# Fitting a helical minibinder to RecR

This site on RecR, a recombination protein from Cyanophyceae, poses a problem of mixed chemistry. Prolines, aliphatic side chains and aromatic rings lie among polar and charged groups. A binder has to cover the greasy patches while compensating any polar group it takes out of water.

Target sequence: MGLCQVCFHLSATPVCEICANVNRERTTICVVADSRDVIALEKTREFSGLYHVLGGVISPMDGIGPEQLNIQSLVKRVSSQKMEEVIIAISPSIEGETTTLYVGHLLKPFTTVTRIAFGLPMGGDLEYADEVTLARALEGRRELD

Starting binder, 77 residues: NKRRARIAAKARQAIKDLKDLKKKAKRFIKEMKEFKKNNPGLKEKGLVYERLGIAILRGVKADIRLMREILKEAEAQ

Folding the sequences together gives this model.
């Protein structure tokens, strides 16, 4: 058992069964943090596109920056082909939101980027920890033009 | 050749977007350093955000290099 050379999903073969399946919608990629997310989304039977597994999220506490994830391979994959859509399906923790925004920023020139709605409260004011963001807002009012 | 020109234009746009993100990451890091000084009770949370900004900045620098490689390959072909 290894990793798919194309999407980095767990695979008994060099290219996983999903990437090898010509009946899939091959112009749509769903980006996930790990292979368990591929399995969960496949169980819904609601998605017929391809996947890309990043191998984690941006996490400075774990020493993981964007360069240590499968982000550059995703950029190469999207820039070398005509992709109609990339869907980002990463849980909305602080690290997950950061990863989503970073990947989205990289891919927007090349394709349409969307993300899965995780049912977050629409009244959520901030993407980061509220205590830090609120404190910054108070400080910034005195210094911003 | 039209395909190569489109890839090159997209790579140029990505480089522009990454340079803007680089500026934002640098500003965010500076703001978190000041936040820690002004909010000692939240210093550890401020450090987490500062380190996140530093990781983004490092990644942006690497991804600008990638985009320049993509641009160079598109123009060479």
């Amino acid at each position: 058992m290894g990793l798919c050379q194309v999407c980095f999903h767990l695979s008994a073969t060099p290219v996983c069964e999903i990437c090898a399946n010509v009946n899939r919608e091959r112009t749509t990629i769903c980006v996930v943090a790990d292979s368990r997310d591929v399995i969960a989304l496949e169980k819904t039977r609601e998605f017929s596109g391809l996947y890309h597994v990043l191998g984690g999220v941006i996490s400075p506490m774990d020493g993981i920056g964007p360069e240590q994830l499968n982000i550059q391979s995703l950029v190469k994959r999207v820039s070398s082909q005509k992709m109609e859509e990339v869907i980002i399906a990463i849980s909305p923790s602080i690290e997950g939101e950061t990863t989503t925004l970073y990947v989205g920023h990289l891919l927007k020139p090349f394709t349409t980027v969307t993300r899965i709605a995780f049912g977050l409260p629409m009244g959520g004011d901030l993407e980061y920890a509220d205590e830090v963001t609120l404190a910054r807002a108070l400080e910034g009012r005195r210094e911003l033009d | 050749n039209k395909r190569r020109a489109r890839i090159a234009a997209k790579a140029r746009q990505a480089i522009k977007d990454l340079k803007d993100l680089k500026k934002k990451a640098k500003r965010f890091i500076k703001e978190m350093k000041e936040f820690k000084k002004n909010n000692p009770g939240l210093k550890e949370k401020g450090l987490v955000y500062e380190r996140l900004g530093i990781a983004i900045l490092r990644g942006v620098k690497a991804d600008i290099r990638l985009m320049r490689e993509i641009l160079k390959e598109a123009e060479a072909q």

All structures and binding outcomes here are computed rather than measured, with the outcomes drawn from a model's interface score. Each variant makes one change to the binder and is compared with the parent, the best design so far.

## Where the binder meets the target's helices

What does K10Y do in the binder's first helix?

Prediction: The variant is far inferior by the score. Binder K10 rests against target P109 and F110, whereas the tyrosine version cannot be placed reliably on the target. A rigid ring may be too bulky here.

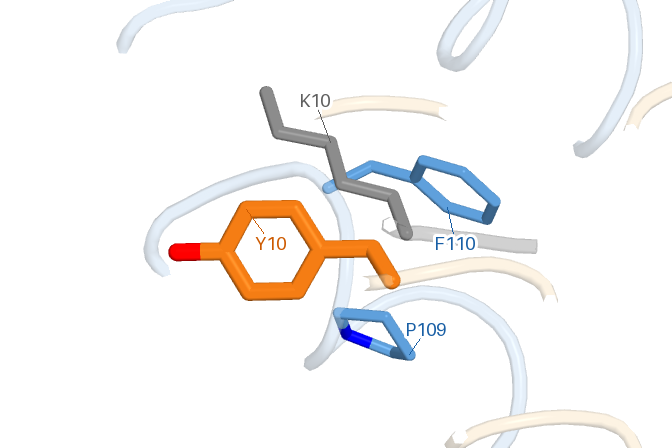
K10Y beside target P109 and F110, with the old side chain gray, the new one orange and target residues blue. Throughout, dashed lines are the polar contacts of just the one model drawn; only those that persist from model to model count as bonds in the text.

How does L66F fare in the second helix?

Prediction: It comes out ahead and becomes the parent. Leucine touches target Q72, V75 and K76. Phenylalanine keeps Q72 and V75, while binder A62 loses a backbone hydrogen bond to target Q72. The ring may cover this patch more snugly, though the contacts alone do not explain the gain.

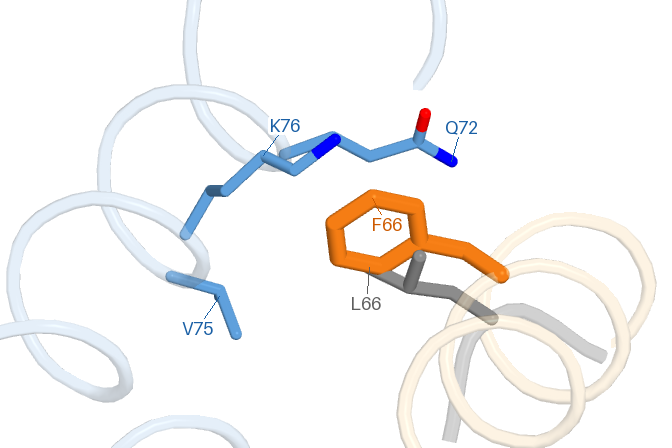
L66F with target Q72, V75 and K76.

What about A62E, one turn earlier?

Prediction: This variant falls behind. Both side chains only graze target E67 and Q72, and binder D17 loses its contacts with target H105. Bringing a carboxylate near target E67 may cause repulsion.

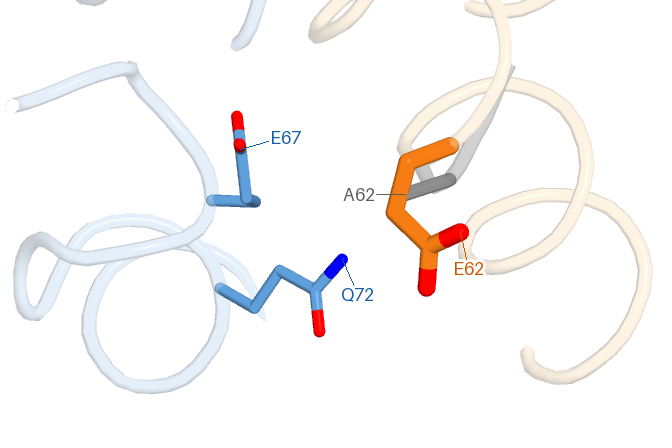
A62E with target E67 and Q72.

## The margins of the first helix

Does R27N make a difference?

Prediction: The score is essentially unchanged, and the parent stays. Neither arginine nor asparagine holds a lasting contact with the target, so this positive charge seems dispensable.

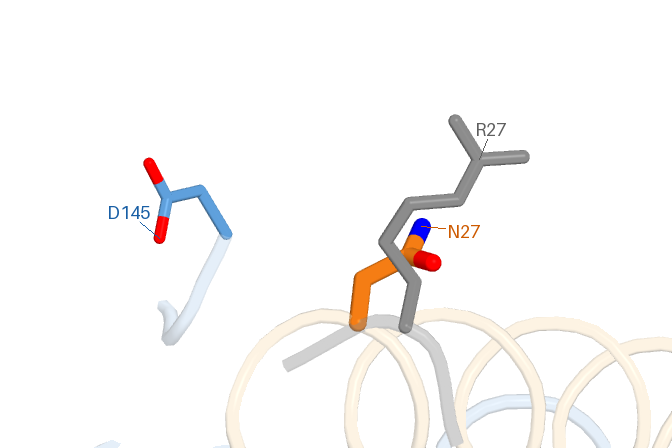
R27N with target D145.

What happens with E31W?

Prediction: It comes out far behind. Binder E31 has no stable partner on the target, yet with tryptophan the modelled complex becomes uncertain. No lost glutamate contact explains this, a reminder that positions outside the interface are not automatically free to change.

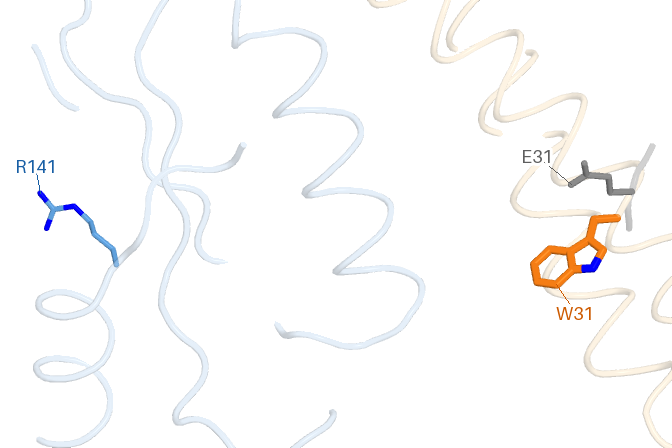
E31W with target R141.

How does R3K compare, near the start of the helix?

Prediction: It is about level with the parent and is not kept. Arginine donates a hydrogen bond to the backbone of target S80, which the shorter lysine merely brushes. Binder D17 also lets go of target H105, suggesting that neither interaction is decisive.

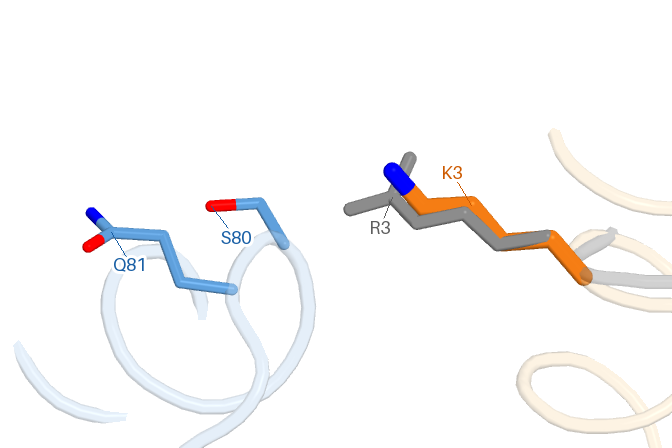
R3K with target S80 and Q81.

## Between target Q72 and Y102

What does D63F do in the second helix?

Prediction: By the score, it is inferior by a wide margin. Binder D63 forms hydrogen bonds with target Q72 and Y102 while lying against L106. Phenylalanine touches target Q72, V75 and L106 but cannot make those bonds, and the backbone bond between binder V60 and target Y102 also disappears. Nonpolar contact apparently cannot replace this polar network.

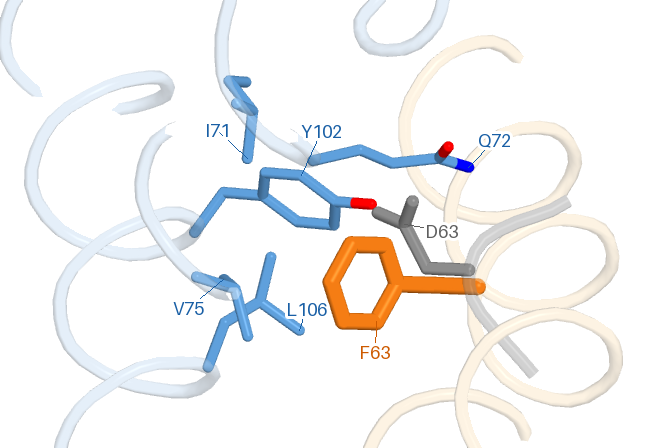
D63F with target I71, Q72, V75, Y102 and L106.

And D63N at the same position?

Prediction: It also lands far behind. Asparagine keeps the bond to target Y102 and the contact with L106, but loses the bond to Q72. Binder V60 again loses its backbone bond. Since the amide is nearly the size of aspartate, the network probably depends on the carboxylate's charge or its paired acceptor oxygens.

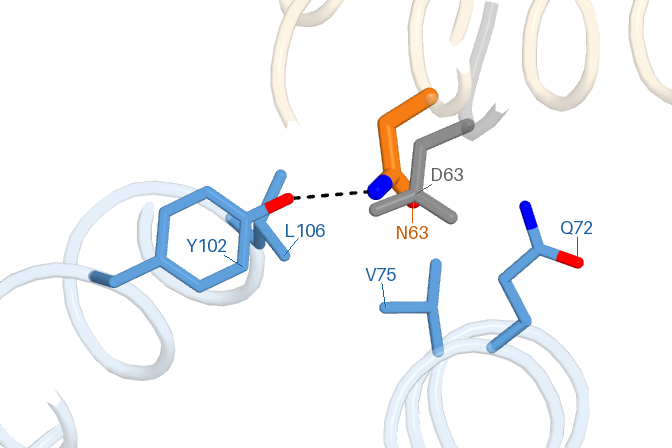
D63N with target Q72, V75, Y102 and L106.

## Along the face of the first helix

Where does F28Y leave the design?

Prediction: The variant is inferior by the score. Neither ring touches the target consistently, but binder V60 stops packing against target Y102. The added hydroxyl may disturb how the binder's helices sit together, an indirect effect that the contacts cannot establish.

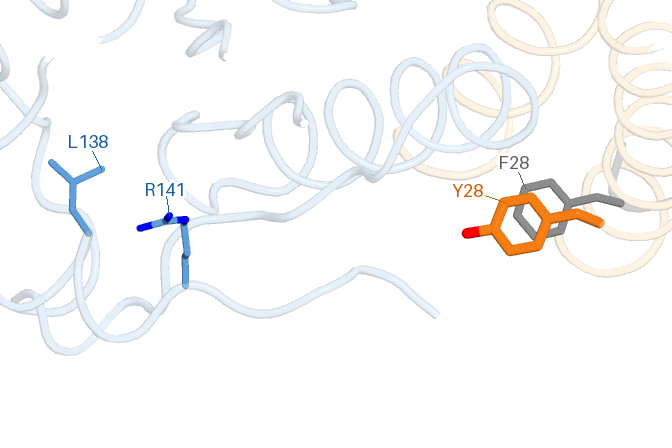
F28Y with target L138 and R141.

What follows from L21E?

Prediction: It trails the parent by a large margin. Leucine lies against the rings of target Y102 and H105. Glutamate gains a hydrogen bond to that histidine but leaves the tyrosine, and binder D63 loses contact with target L106. The new bond probably cannot repay the lost packing and the cost of partly burying a charge.

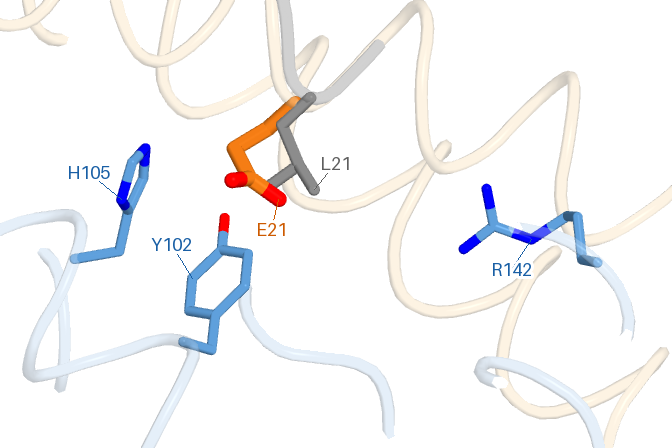
L21E with target Y102, H105 and R142.

How does A14S perform?

Prediction: It comes out behind. Alanine nestles against target F110, while serine only skims target L106, P109 and F110. A hydroxyl likely finds little on this nonpolar patch to replace its bonds with water.

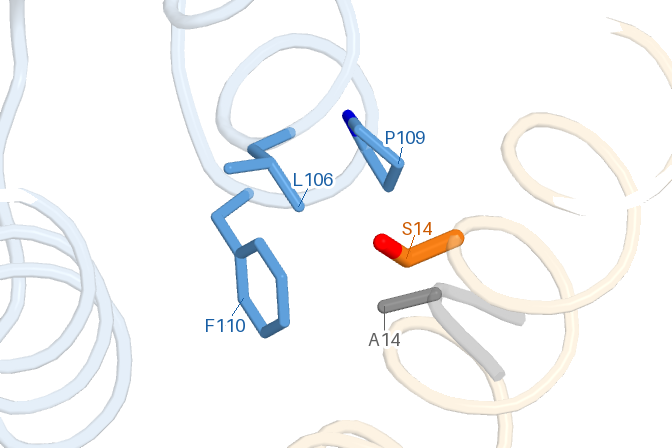
A14S with target L106, P109 and F110.

## Beside target P60 and P109

What is the effect of R51Q in the second helix?

Prediction: The variant is superior by the score, so the parent now carries R51Q/L66F. Glutamine rests on target P60 just as arginine does. Elsewhere, binder F66 gains contact with target K76, and binder R58 stops packing against target E67. A shorter, neutral side chain may suit the proline better, or the benefit may come from a small shift of the helix.

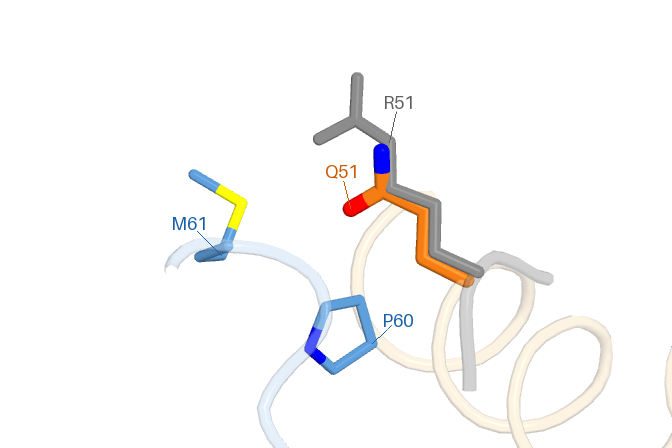
R51Q with target P60 and M61.

Back in the first helix, what does K10L do?

Prediction: It finishes far behind. Lysine touches both target P109 and F110, but leucine retains only F110. Although leucine matches the patch's greasy character, its branched shape may fit poorly where a flexible lysine can bend away.

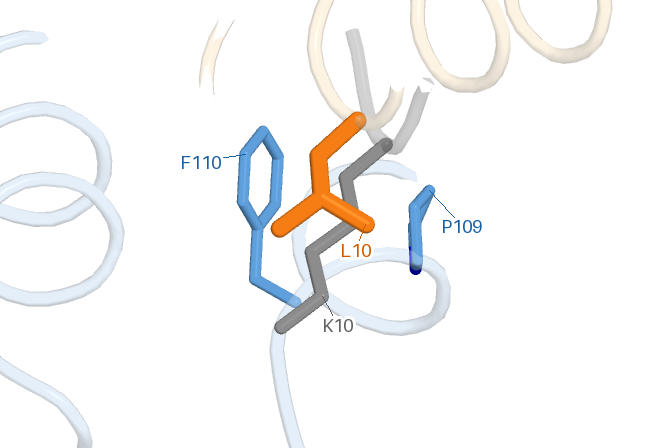
K10L with target P109 and F110.

What about A11K next door?

Prediction: This change is inferior by the score. Lysine packs against target F110, which alanine scarcely reaches, and binder A14 gains contact with target P109. Meanwhile, binder R58 loses its salt bridge to target E67, and binder F66 loses target K76. The longer side chain may gain local contact by unsettling the other helix.

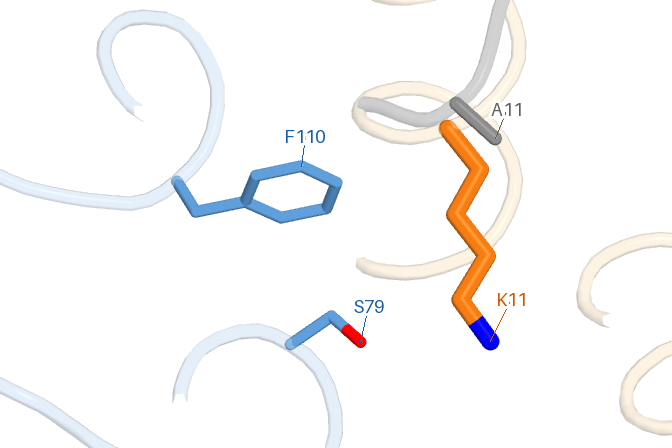
A11K with target S79 and F110.

## The middle of the second helix

How does V60K turn out?

Prediction: The score places it far behind the parent. Binder V60 both packs against target Y102 and makes a backbone hydrogen bond to it. Lysine keeps only the packing, and binder L21 loses that tyrosine too. A long, charged side chain plausibly displaces the backbone from its bonding position.

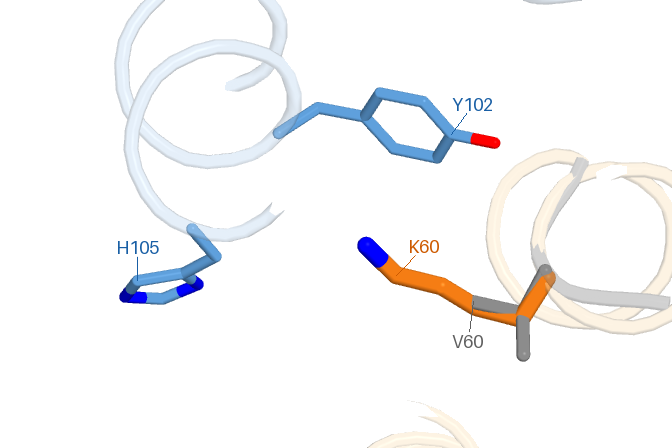
V60K with target Y102 and H105, the old binder laid onto the new pose.

Does R58V shift the result?

Prediction: It roughly ties with the parent, which is retained. Arginine forms a salt bridge with target E67, while valine makes no persistent contact. Salt bridges often contribute little when water can satisfy both charges, which may be the case here.

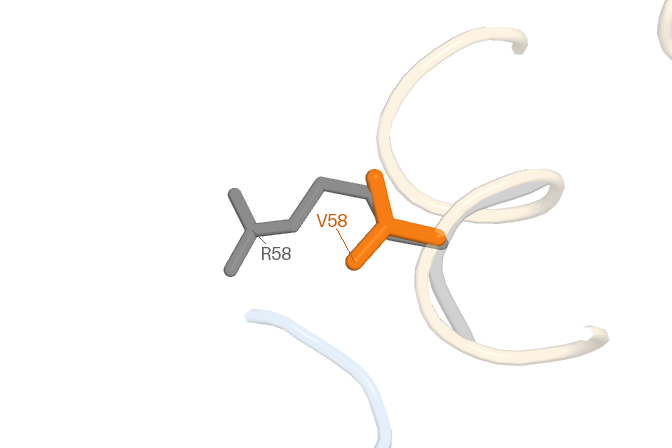
R58V, with the old binder laid onto the new pose and no target residue near enough to draw.

## The first helix, from target S79 to H105

What comes of I7A?

Prediction: There is no appreciable difference, and isoleucine stays. Its light touch on target S79 vanishes with alanine, as does the contact between binder F66 and target K76. Neither appears to carry much weight.

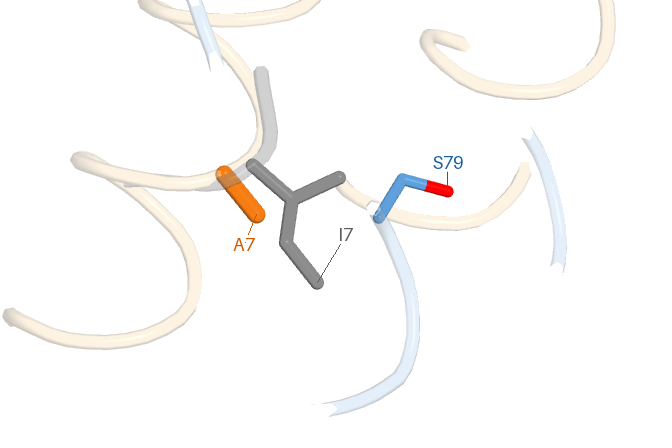
I7A with target S79.

How does L21K compare with the parent?

Prediction: It comes out behind. Lysine keeps leucine's contact with target Y102 but gives up H105, and binder L52 loses target T98. Both charges tried at binder position 21 fare worse, suggesting that this pair of rings prefers a nonpolar partner.

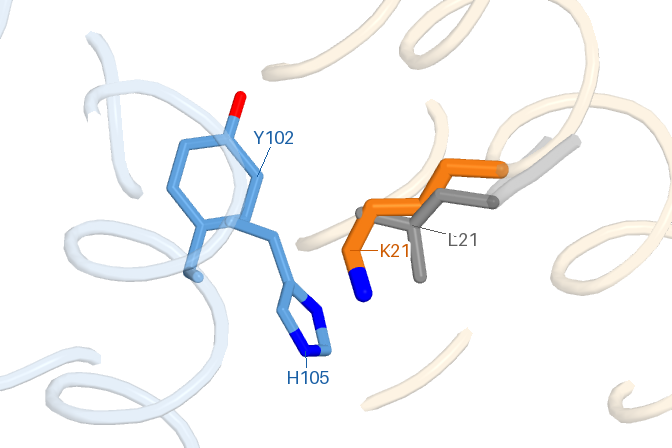
L21K with target Y102 and H105.

What does K10G do?

Prediction: It is superior by the score and becomes the parent. Glycine makes only glancing contact with target P109 and F110, where lysine packs. However, binder A14 now meets target P109 and binder M67 meets target L106, even as binder R58 loses its salt bridge and binder V60 its packing on target Y102. Removing the side chain may let the helices settle closer, which also fits the poor showing of tyrosine and leucine here.

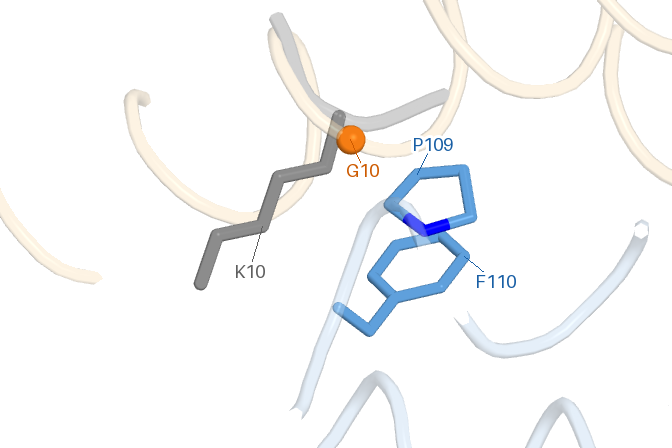
K10G with target P109 and F110.

## The whole interface

The best design carries K10G/R51Q/L66F. It comes out far ahead of the starting binder in the prediction, and its interface is modelled with confidence.

Final sequence: NKRRARIAAGARQAIKDLKDLKKKAKRFIKEMKEFKKNNPGLKEKGLVYEQLGIAILRGVKADIRFMREILKEAEAQ

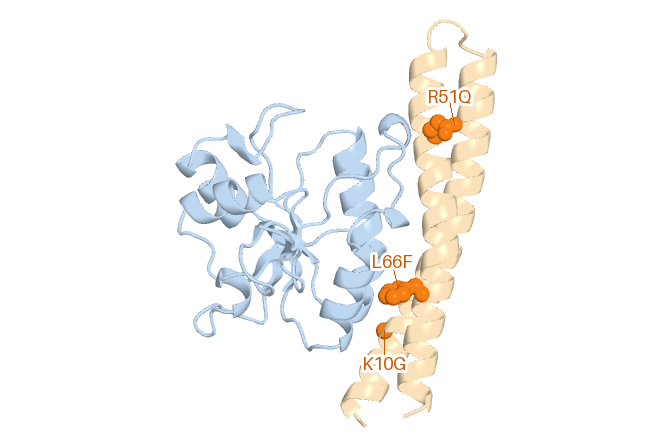
The final complex, with the target pale blue, the binder pale orange and side chains that differ from the start as orange spheres.

## What RecR wants from a binder

The predictions favor a polar anchor surrounded by nonpolar packing. Binder D63 bonds to target Q72 and Y102, and the backbone at binder G59 and V60 also engages that tyrosine. Aspartate is preferred at binder position 63 even over asparagine, and valine over lysine at 60.

Around this anchor, the favored binder residues are leucine at 21 against target Y102 and H105, phenylalanine at 66 against target Q72 and V75, and neutral glutamine at 51 beside target P60. Opposite target P109 and F110, small residues do best: binder G10, A11 and A14. Binder L18, Y49, L52, I56 and M67 add further packing, though no variant tests them.

The predictions tolerate the changes tried at binder positions 3, 7, 27 and 58. They argue against ringed or branched side chains at 10, lysine at 11, a hydroxyl at 14, either charge at 21 and glutamate at 62. Even outside the contact surface, they disfavor tyrosine at 28 and tryptophan at 31.